# Reading the interface between a minibinder and GrdX

On the GrdX protein of Dethiosulfovibrio, the binder covers a helical face that mixes exposed hydrophobic side chains with charged ones, along with an adjacent arginine-bearing loop. The binder has 63 residues and presents two helices and their connecting loop. All structures and binding outcomes here are computed, and none is measured.

Target sequence: MIVVTNNEKTRDSLPMAQWVDGTALDVLDEVESMLRTGYGLVSAPLSANNRLNRSPYRSIILGKQGTWSGDDLELVDKARAFLKSQRIVQDSSADVDYRWIDADLAKTAWDEGMKLGLQRRDPKGAPHE

Starting binder: SAATRREIAGYIDKLERFLSRLADFLEAGGSDDAPFSEDEYEAIIAHLMERIATLIEEELADQ

Predicted complex (target, then binder):
Amino acid sequence: MIVVTNNEKTRDSLPMAQWVDGTALDVLDEVESMLRTGYGLVSAPLSANNRLNRSPYRSIILGKQGTWSGDDLELVDKARAFLKSQRIVQDSSADVDYRWIDADLAKTAWDEGMKLGLQRRDPKGAPHE
Amino acid sequence: SAATRREIAGYIDKLERFLSRLADFLEAGGSDDAPFSEDEYEAIIAHLMERIATLIEEELADQ
């Protein structure tokens, strides 16, 4: 599993991250790109569809499923359209809290995905990229 | 376990802080200058409550 994130707190708190130096929309663009190479959403709809509508942060967890799914791409398209309709908060005293809650949501989803994802991946932790 | 109880206490502290902020937000009439919308406050509070409930269930199951 890997987390695609623009949140430094998430990146630093989880063992495998794809860093996105950009906006929440840039995170969704990176997620779409990775889905097209064979990743799948670990639990849909995770950070991409939470009710933290104005948060500048997104952390989205992917697992390598062997095949991509049109349903996963549709979820990302819906999340992108929703984010474009929102006014993202910038330069706010709430920024620390947005970072914290985004990272905590990601950690929660990561822990659940590990319970499910490891059961379907390499049995011994064999090397993969 | 002691680690689980500390984690529960941390989530309870966060919940108290966000509930206080929500109370202030509602008293002020939902100002556009608030750091979070009512919907965002509700989502954060719901997550914290769910985490607390899950951790309590895990702690009770360990007994």
């Amino acid at each position: 599993m890997i987390v695609v994130t623009n949140n430094e707190k998430t990146r630093d708190s989880l063992p495998m991250a794809q860093w996105v130096d950009g906006t929440a929309l840039d995170v969704l663009d990176e997620v779409e790109s990775m889905l097209r190479t064979g990743y799948g959403l670990v639990s849909a709809p995770l950070s991409a569809n939470n009710r933290l509508n104005r948060s500048p942060y997104r952390s989205i967890i992917l697992g390598k499923q062997g095949t991509w799914s049109g349903d996963d791409l549709e979820l990302v398209d819906k999340a992108r359209a929703f984010l474009k309709s929102q006014r993202i908060v910038q330069d706010s005293s709430a920024d620390v809290d947005y970072r914290w809650i985004d990272a905590d949501l990601a950690k929660t989803a990561w822990d659940e995905g590990m319970k499910l994802g490891l059961q379907r991946r390499d049995p011994k932790g064999a090397p993969h990229e | 376990s002691a680690a689980t109880r500390r984690e529960i206490a941390g989530y309870i502290d966060k919940l108290e802080r966000f509930l206080s902020r929500l109370a202030d937000f509602l008293e002020a009439g939902g100002s556009d200058d608030a750091p979070f919308s009512e919907d965002e406050y509700e989502a954060i509070i719901a997550h914290l409550m769910e985490r607390i409930a899950t951790l309590i269930e895990e702690e009770l199951a360990d007994q």

## The binder's connecting loop

The first trial is F36L. Binder Phe36 rests against Ala94, Asp97 and Tyr98 of the target. The variant is predicted to bind better and becomes the best design so far. Leucine keeps all three partners, and binder Ala43 now reaches target Leu52. A smaller hydrophobic side chain may let the surfaces settle together more easily.

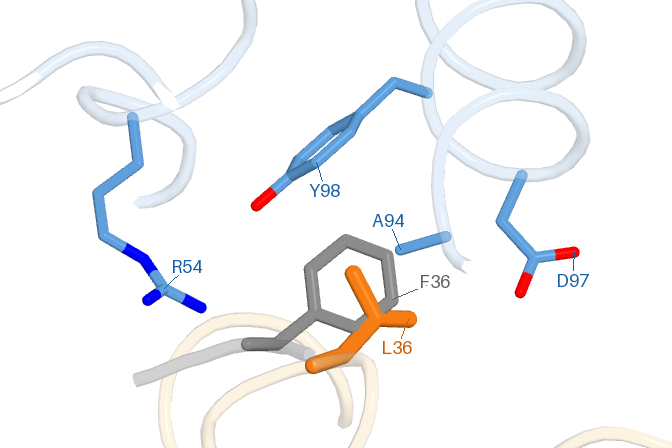
F36L beside target Arg54, Ala94, Asp97 and Tyr98, with the old side chain in gray, the new one in orange and target residues in blue. In every panel, a dashed line is a polar contact in that particular model; the discussion ignores those that don't recur across predictions.

Next, S31P replaces a loop serine with no consistent target contact. Predicted binding improves again, so the substitution is kept. Proline also stays off the target, though binder Asp39 now meets target Arg51. Its ring restricts the backbone and may steady the loop.

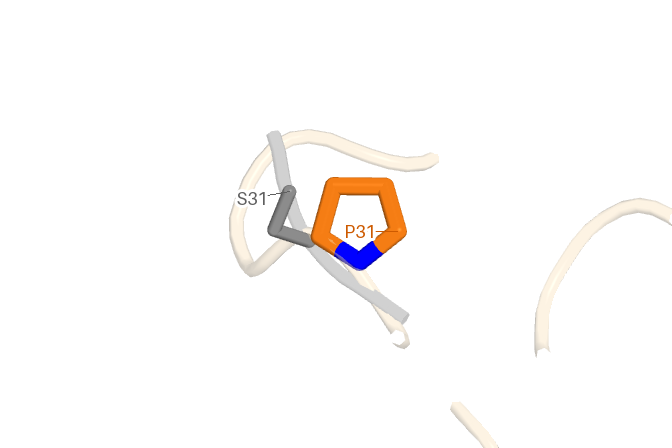
S31P, with no target residue near enough to draw.

## Helix contacts with the target's face and loop

Y11W and E40Q are tried together. Binder Tyr11 lies against target Asp104 and hydrogen-bonds to it. Binder Glu40 touches target Leu52 and Tyr98, hydrogen-bonds to that tyrosine and forms a salt bridge with target Arg54. The pair is predicted to bind far worse, and no reliable bound arrangement emerges. Losing either the hydroxyl or the charge could be responsible.

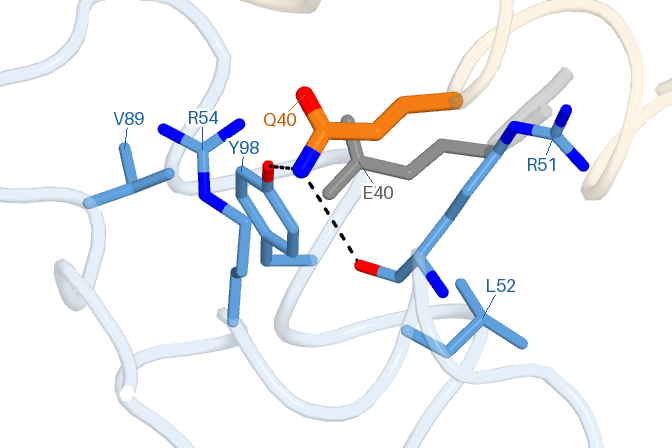
E40Q among target Arg51, Leu52, Arg54, Val89 and Tyr98.

K14Q changes a first-helix lysine that lies on target Trp100. This variant is predicted to bind worse and is dropped. Glutamine still touches the ring, and binder Asp39 and His47 even gain interactions with target Arg51 and Thr108. Lysine's longer, positively charged side chain may suit an aromatic face better.

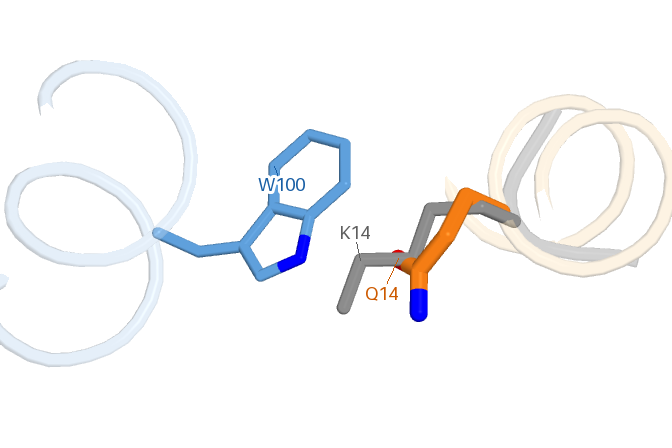
K14Q next to target Trp100.

The next trial combines A46D and E59Y in the second helix. Binder Ala46 only grazes target Arg51, and Glu59 has no regular partner on the target. Together they are predicted to bind better, and both join F36L and S31P in the best design so far. Asp46 forms a salt bridge with target Arg51, while Tyr59 makes no lasting contact. The bridge is the likelier explanation, but neither substitution is tested alone.

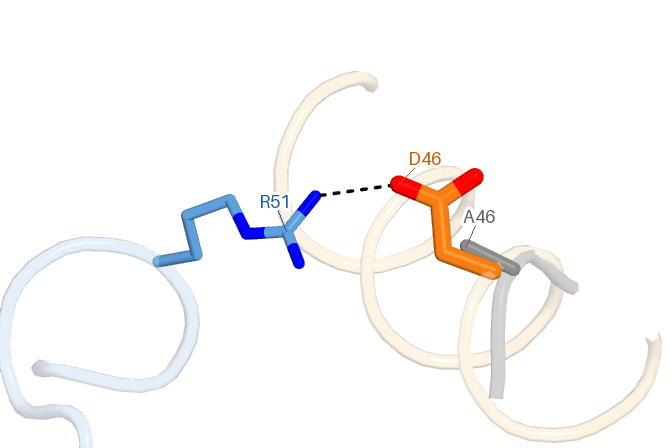
A46D next to target Arg51.

E58Q removes the charge from a binder glutamate paired with target Lys115. Predicted binding stays about the same, and Glu58 is retained. Glutamine merely brushes the lysine, which suggests that this salt bridge contributes little, as is common where water competes for the charges.

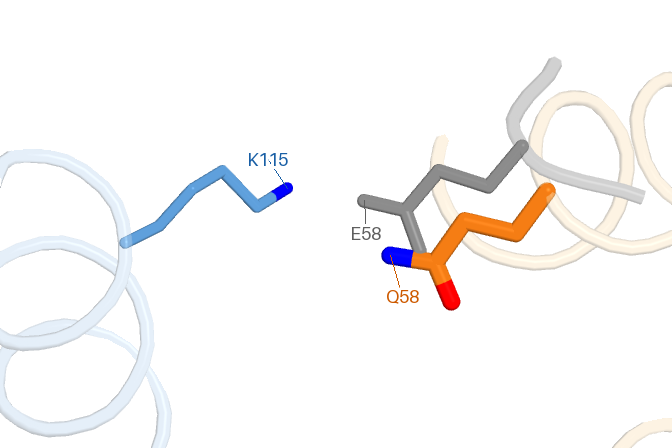
E58Q next to target Lys115.

E40G strips away the binder side chain that engages target Leu52, Arg54 and Tyr98. The result is predicted to bind far worse. Glycine scarcely touches target Arg51 and Leu52, and the binder's loop contacts rearrange: Pro35 switches its backbone hydrogen bond from target Arg54 to Tyr98, and Leu36 leaves target Asp97. Glu40 probably anchors this region, and glycine may also loosen the helix.

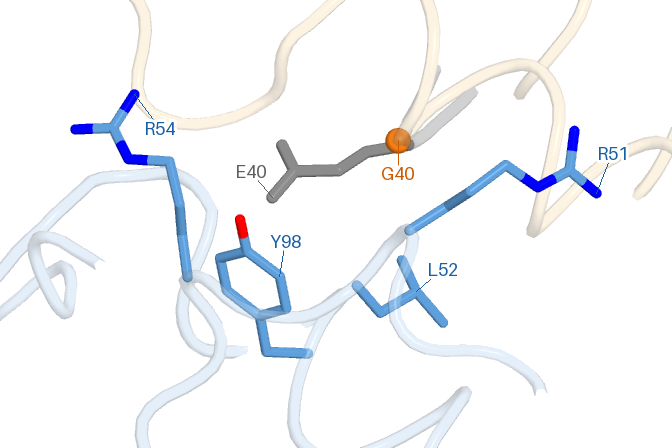
E40G with target Arg51, Leu52, Arg54 and Tyr98.

## Around target Asp97 and Lys115

In F18L, the binder residue replaced is a first-helix phenylalanine resting on target Asp97. Little changes in predicted binding, so Phe18 stays. Leucine makes no sustained target contact, while binder Tyr11 picks up target Trp100. The ring's contact with the aspartate appears dispensable.

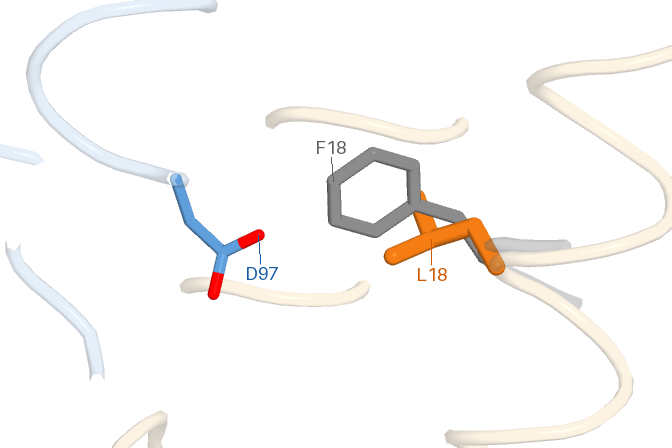
F18L near target Asp97.

L36Y swaps the binder leucine lying against target Ala94, Asp97 and Tyr98 for tyrosine. It is predicted to bind far worse than the best design so far. Tyr36 hydrogen-bonds to target Asp97 and the backbone of Ala94, but binder Ala43 loses target Leu52 and the distant bridge to target Lys115 opens. Since leucine also outdoes phenylalanine here, a bulky ring may shift the binder's seating, and the new hydrogen bonds may not repay the cost of taking a hydroxyl out of water.

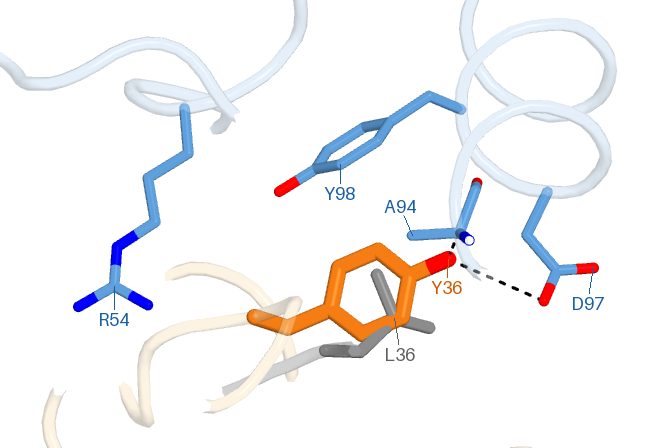
L36Y with target Arg54, Ala94, Asp97 and Tyr98.

E58D shortens the binder's acidic partner for target Lys115. The variant is predicted to bind about as well and is not adopted. Aspartate preserves the salt bridge. Taken with the glutamine result, this points to a position that tolerates changes in both length and charge.

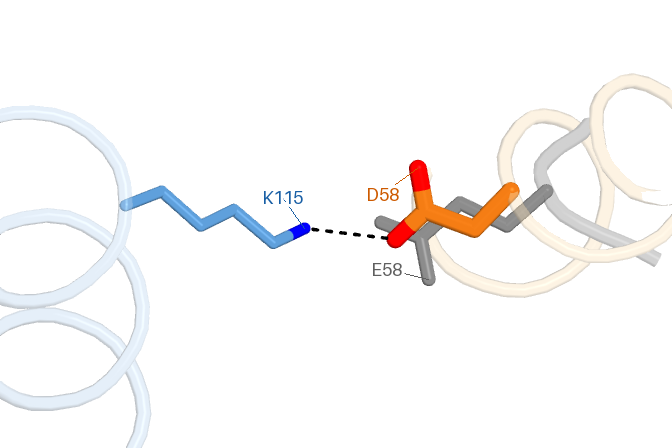
E58D next to target Lys115.

## Facing target Trp100 and Arg54

L48H replaces the second-helix leucine that sits against target Trp100. Predicted binding is far worse, and the binder has no dependable placement on the target. Histidine is flat and polar, so it probably fits poorly into a hydrophobic contact that leucine fills well.

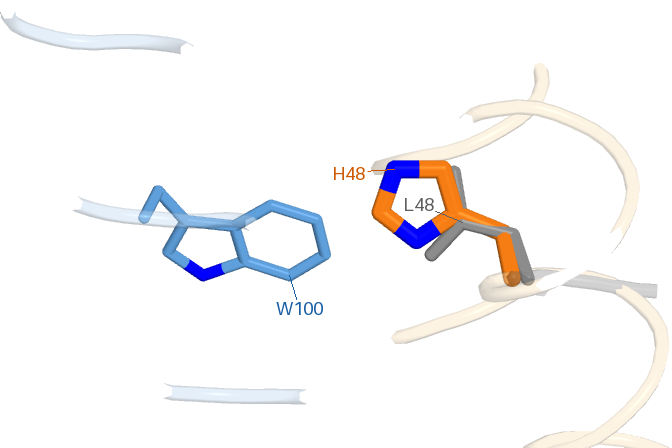
L48H by target Trp100, overlaid on the earlier design's pose.

G10D and L48I come as a pair. Binder Gly10 has no persistent target contact, whereas Leu48 touches target Trp100. This design is also predicted to bind far worse, with no convincing complex. Isoleucine is hydrophobic but branches nearer the backbone, which could spoil the fit. The added aspartate could also be responsible, so the shape explanation remains tentative.

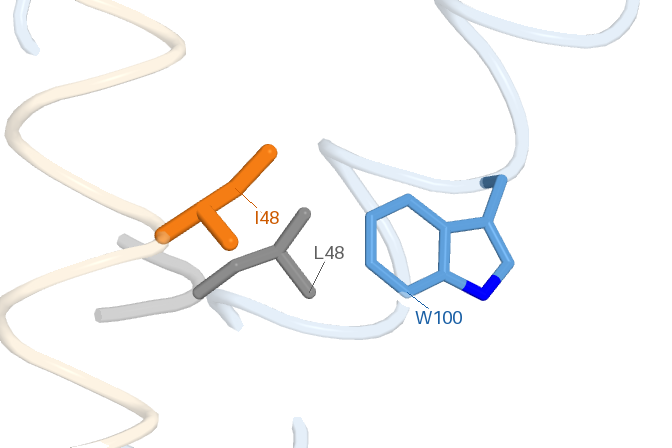
L48I by target Trp100, overlaid on the earlier design's pose.

E40K reverses the charge of the binder residue that bridges to target Arg54 and contacts Leu52 and Tyr98. The variant is predicted to bind far worse and yields no trustworthy binding geometry. Lysine would face a like charge on Arg54 and cannot accept a hydrogen bond from Tyr98. Along with the glycine result, this argues for a carboxylate here.

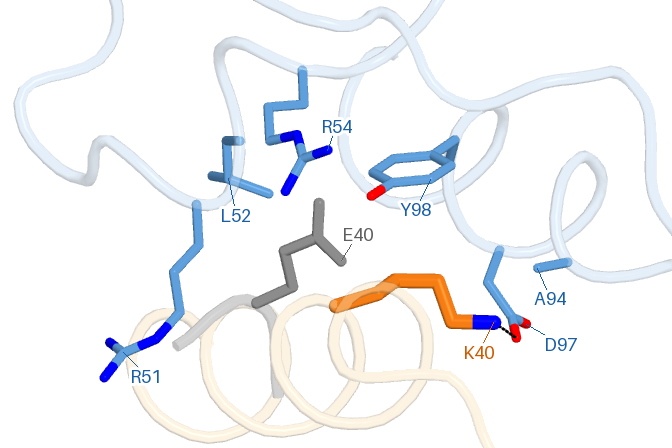
E40K among target Arg51, Leu52, Arg54, Ala94, Asp97 and Tyr98.

## The first helix and the loop after it

S20P changes a first-helix serine that has no regular contact with GrdX. The design is predicted to bind far worse. Proline makes no steady contact either, but binder Arg21 and Leu36 both lose target Asp97, and Pro35 loses its backbone hydrogen bond to target Arg54. Proline lacks the amide hydrogen that a helix needs, so the residue that helps in the loop probably distorts the backbone here.

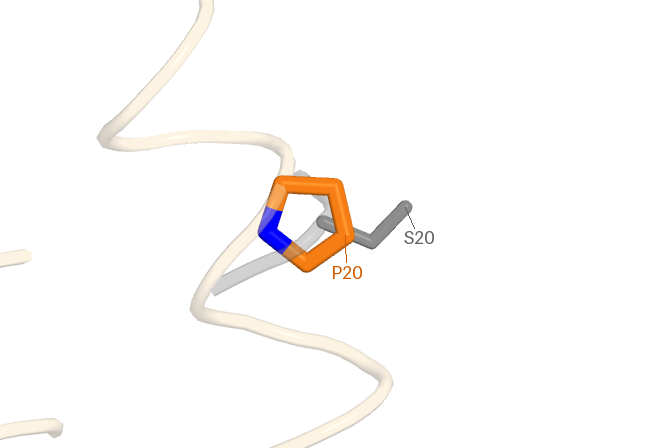
S20P, with no target residue within drawing range.

A34L enlarges a binder loop alanine that lacks a steady target partner. Far worse binding is predicted. Leucine gains no partner, and the neighboring Pro35 loses its backbone hydrogen bond to target Arg54. The extra bulk may reshape the loop, though the contacts alone do not explain so large an effect.

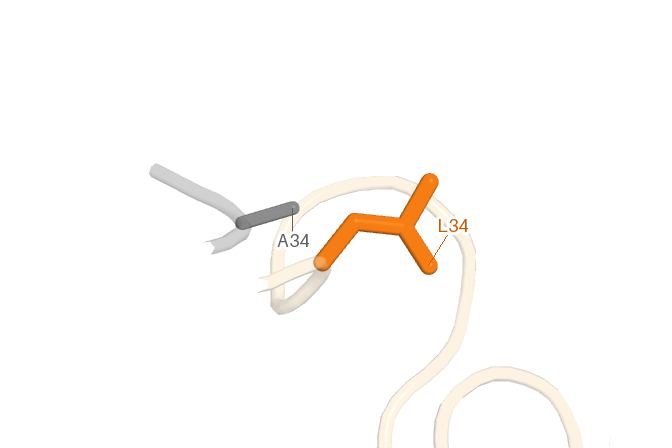
A34L, with no target residue close enough to show.

F18A cuts the binder ring that rests on target Asp97 down to a methyl group. This time the variant is predicted to bind worse. Alanine has no lasting target contact, and the bond from binder Pro35 to target Arg54 disappears. Leucine gives up the Asp97 contact without penalty, so the likelier problem is lost hydrophobic bulk that supports the binder's own fold.

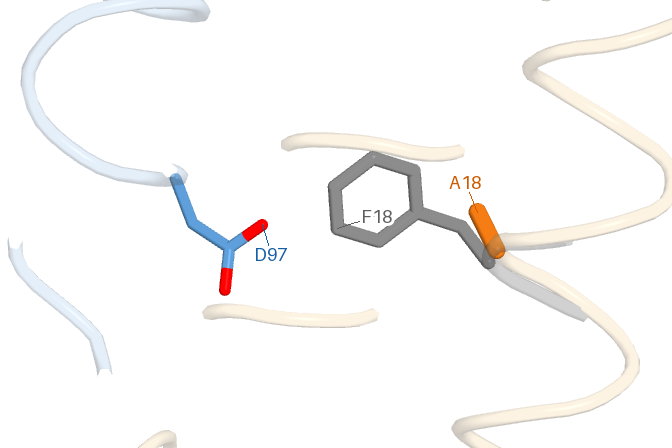
F18A near target Asp97.

## Elsewhere along the helices

E16K and Y41F change one residue in each binder helix, neither in consistent contact with the target. Predicted binding is essentially unchanged, and the pair is left out. The new side chains also stay off the interface, although binder His47 gains a contact with target Thr108. Both sites seem tolerant, with the caveat that they are only tested together.

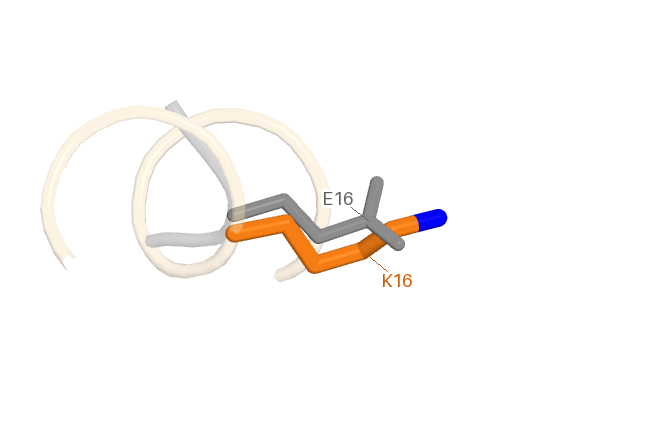
E16K, with no target residue near enough to appear.

A43E puts an acid in place of the binder alanine touching target Arg51 and Leu52. It is predicted to bind about the same, so Ala43 remains. Glutamate keeps both contacts and adds a salt bridge to target Arg51. Binder Asp46 already pairs with that arginine, which may leave little for a second acid to gain.

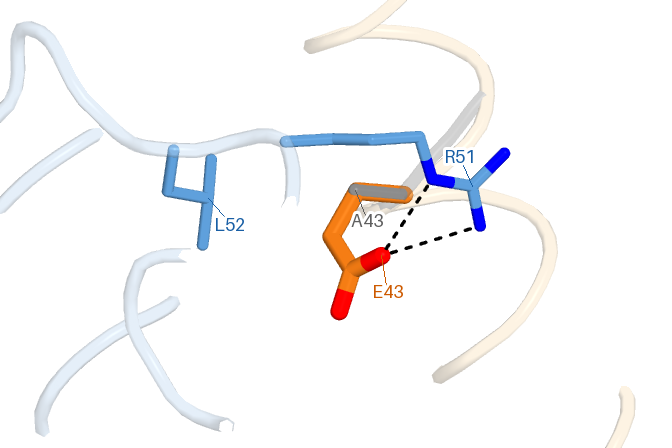
A43E with target Arg51 and Leu52.

L48E introduces a charge where binder Leu48 meets target Trp100. The prediction is far worse binding, with no credible bound position. Burying a carboxylate against the tryptophan would be costly, and, as with histidine, the hydrophobic fit is probably lost.

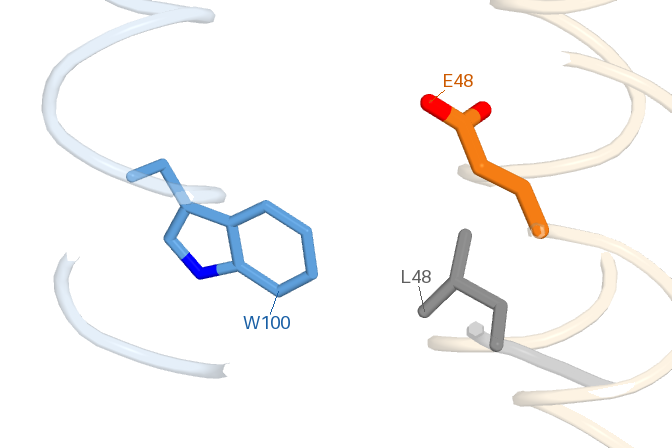
L48E by target Trp100, overlaid on the earlier design's pose.

## The assembled interface

The best design overall carries S31P, F36L, A46D and E59Y. It is predicted to bind far better than the starting binder, and its interface is modelled with confidence.

Final binder: SAATRREIAGYIDKLERFLSRLADFLEAGGPDDAPLSEDEYEAIIDHLMERIATLIEEYLADQ

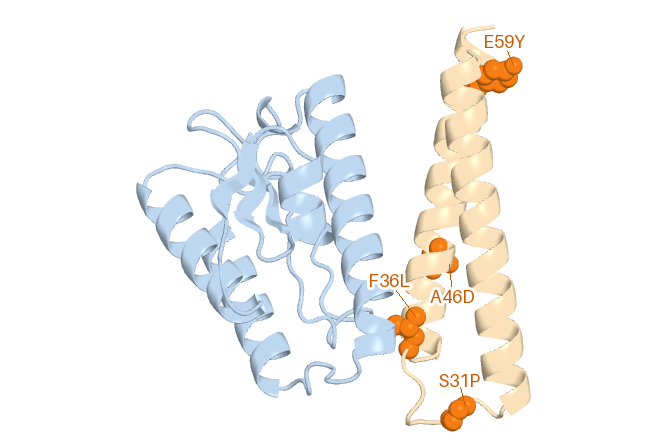
The final complex, with the target in pale blue, the binder in pale orange and side chains that differ from the start as orange spheres.

The predictions favor two anchors on the binder: Leu48 against target Trp100, and Glu40 engaging target Arg54 and Tyr98. Around them, they prefer lysine to glutamine at binder position 14, leucine to an aromatic ring at 36, and a sizeable hydrophobic residue at 18. An acid at 46 facing target Arg51 looks useful, though its benefit cannot be separated from that of Tyr59. Binder Tyr11 and His47 hydrogen-bond to target Asp104, Ile44 touches target Ile101, and Arg21 pairs with target Asp97, but none of these is tested alone.

The predictions also favor proline at binder position 31 and a small residue at 34, while a second acid for target Arg51 and the bridge to target Lys115 matter little. They weigh against polar or charged residues at binder position 48, glycine or a positive charge at 40, tyrosine at 36 and proline within the first helix.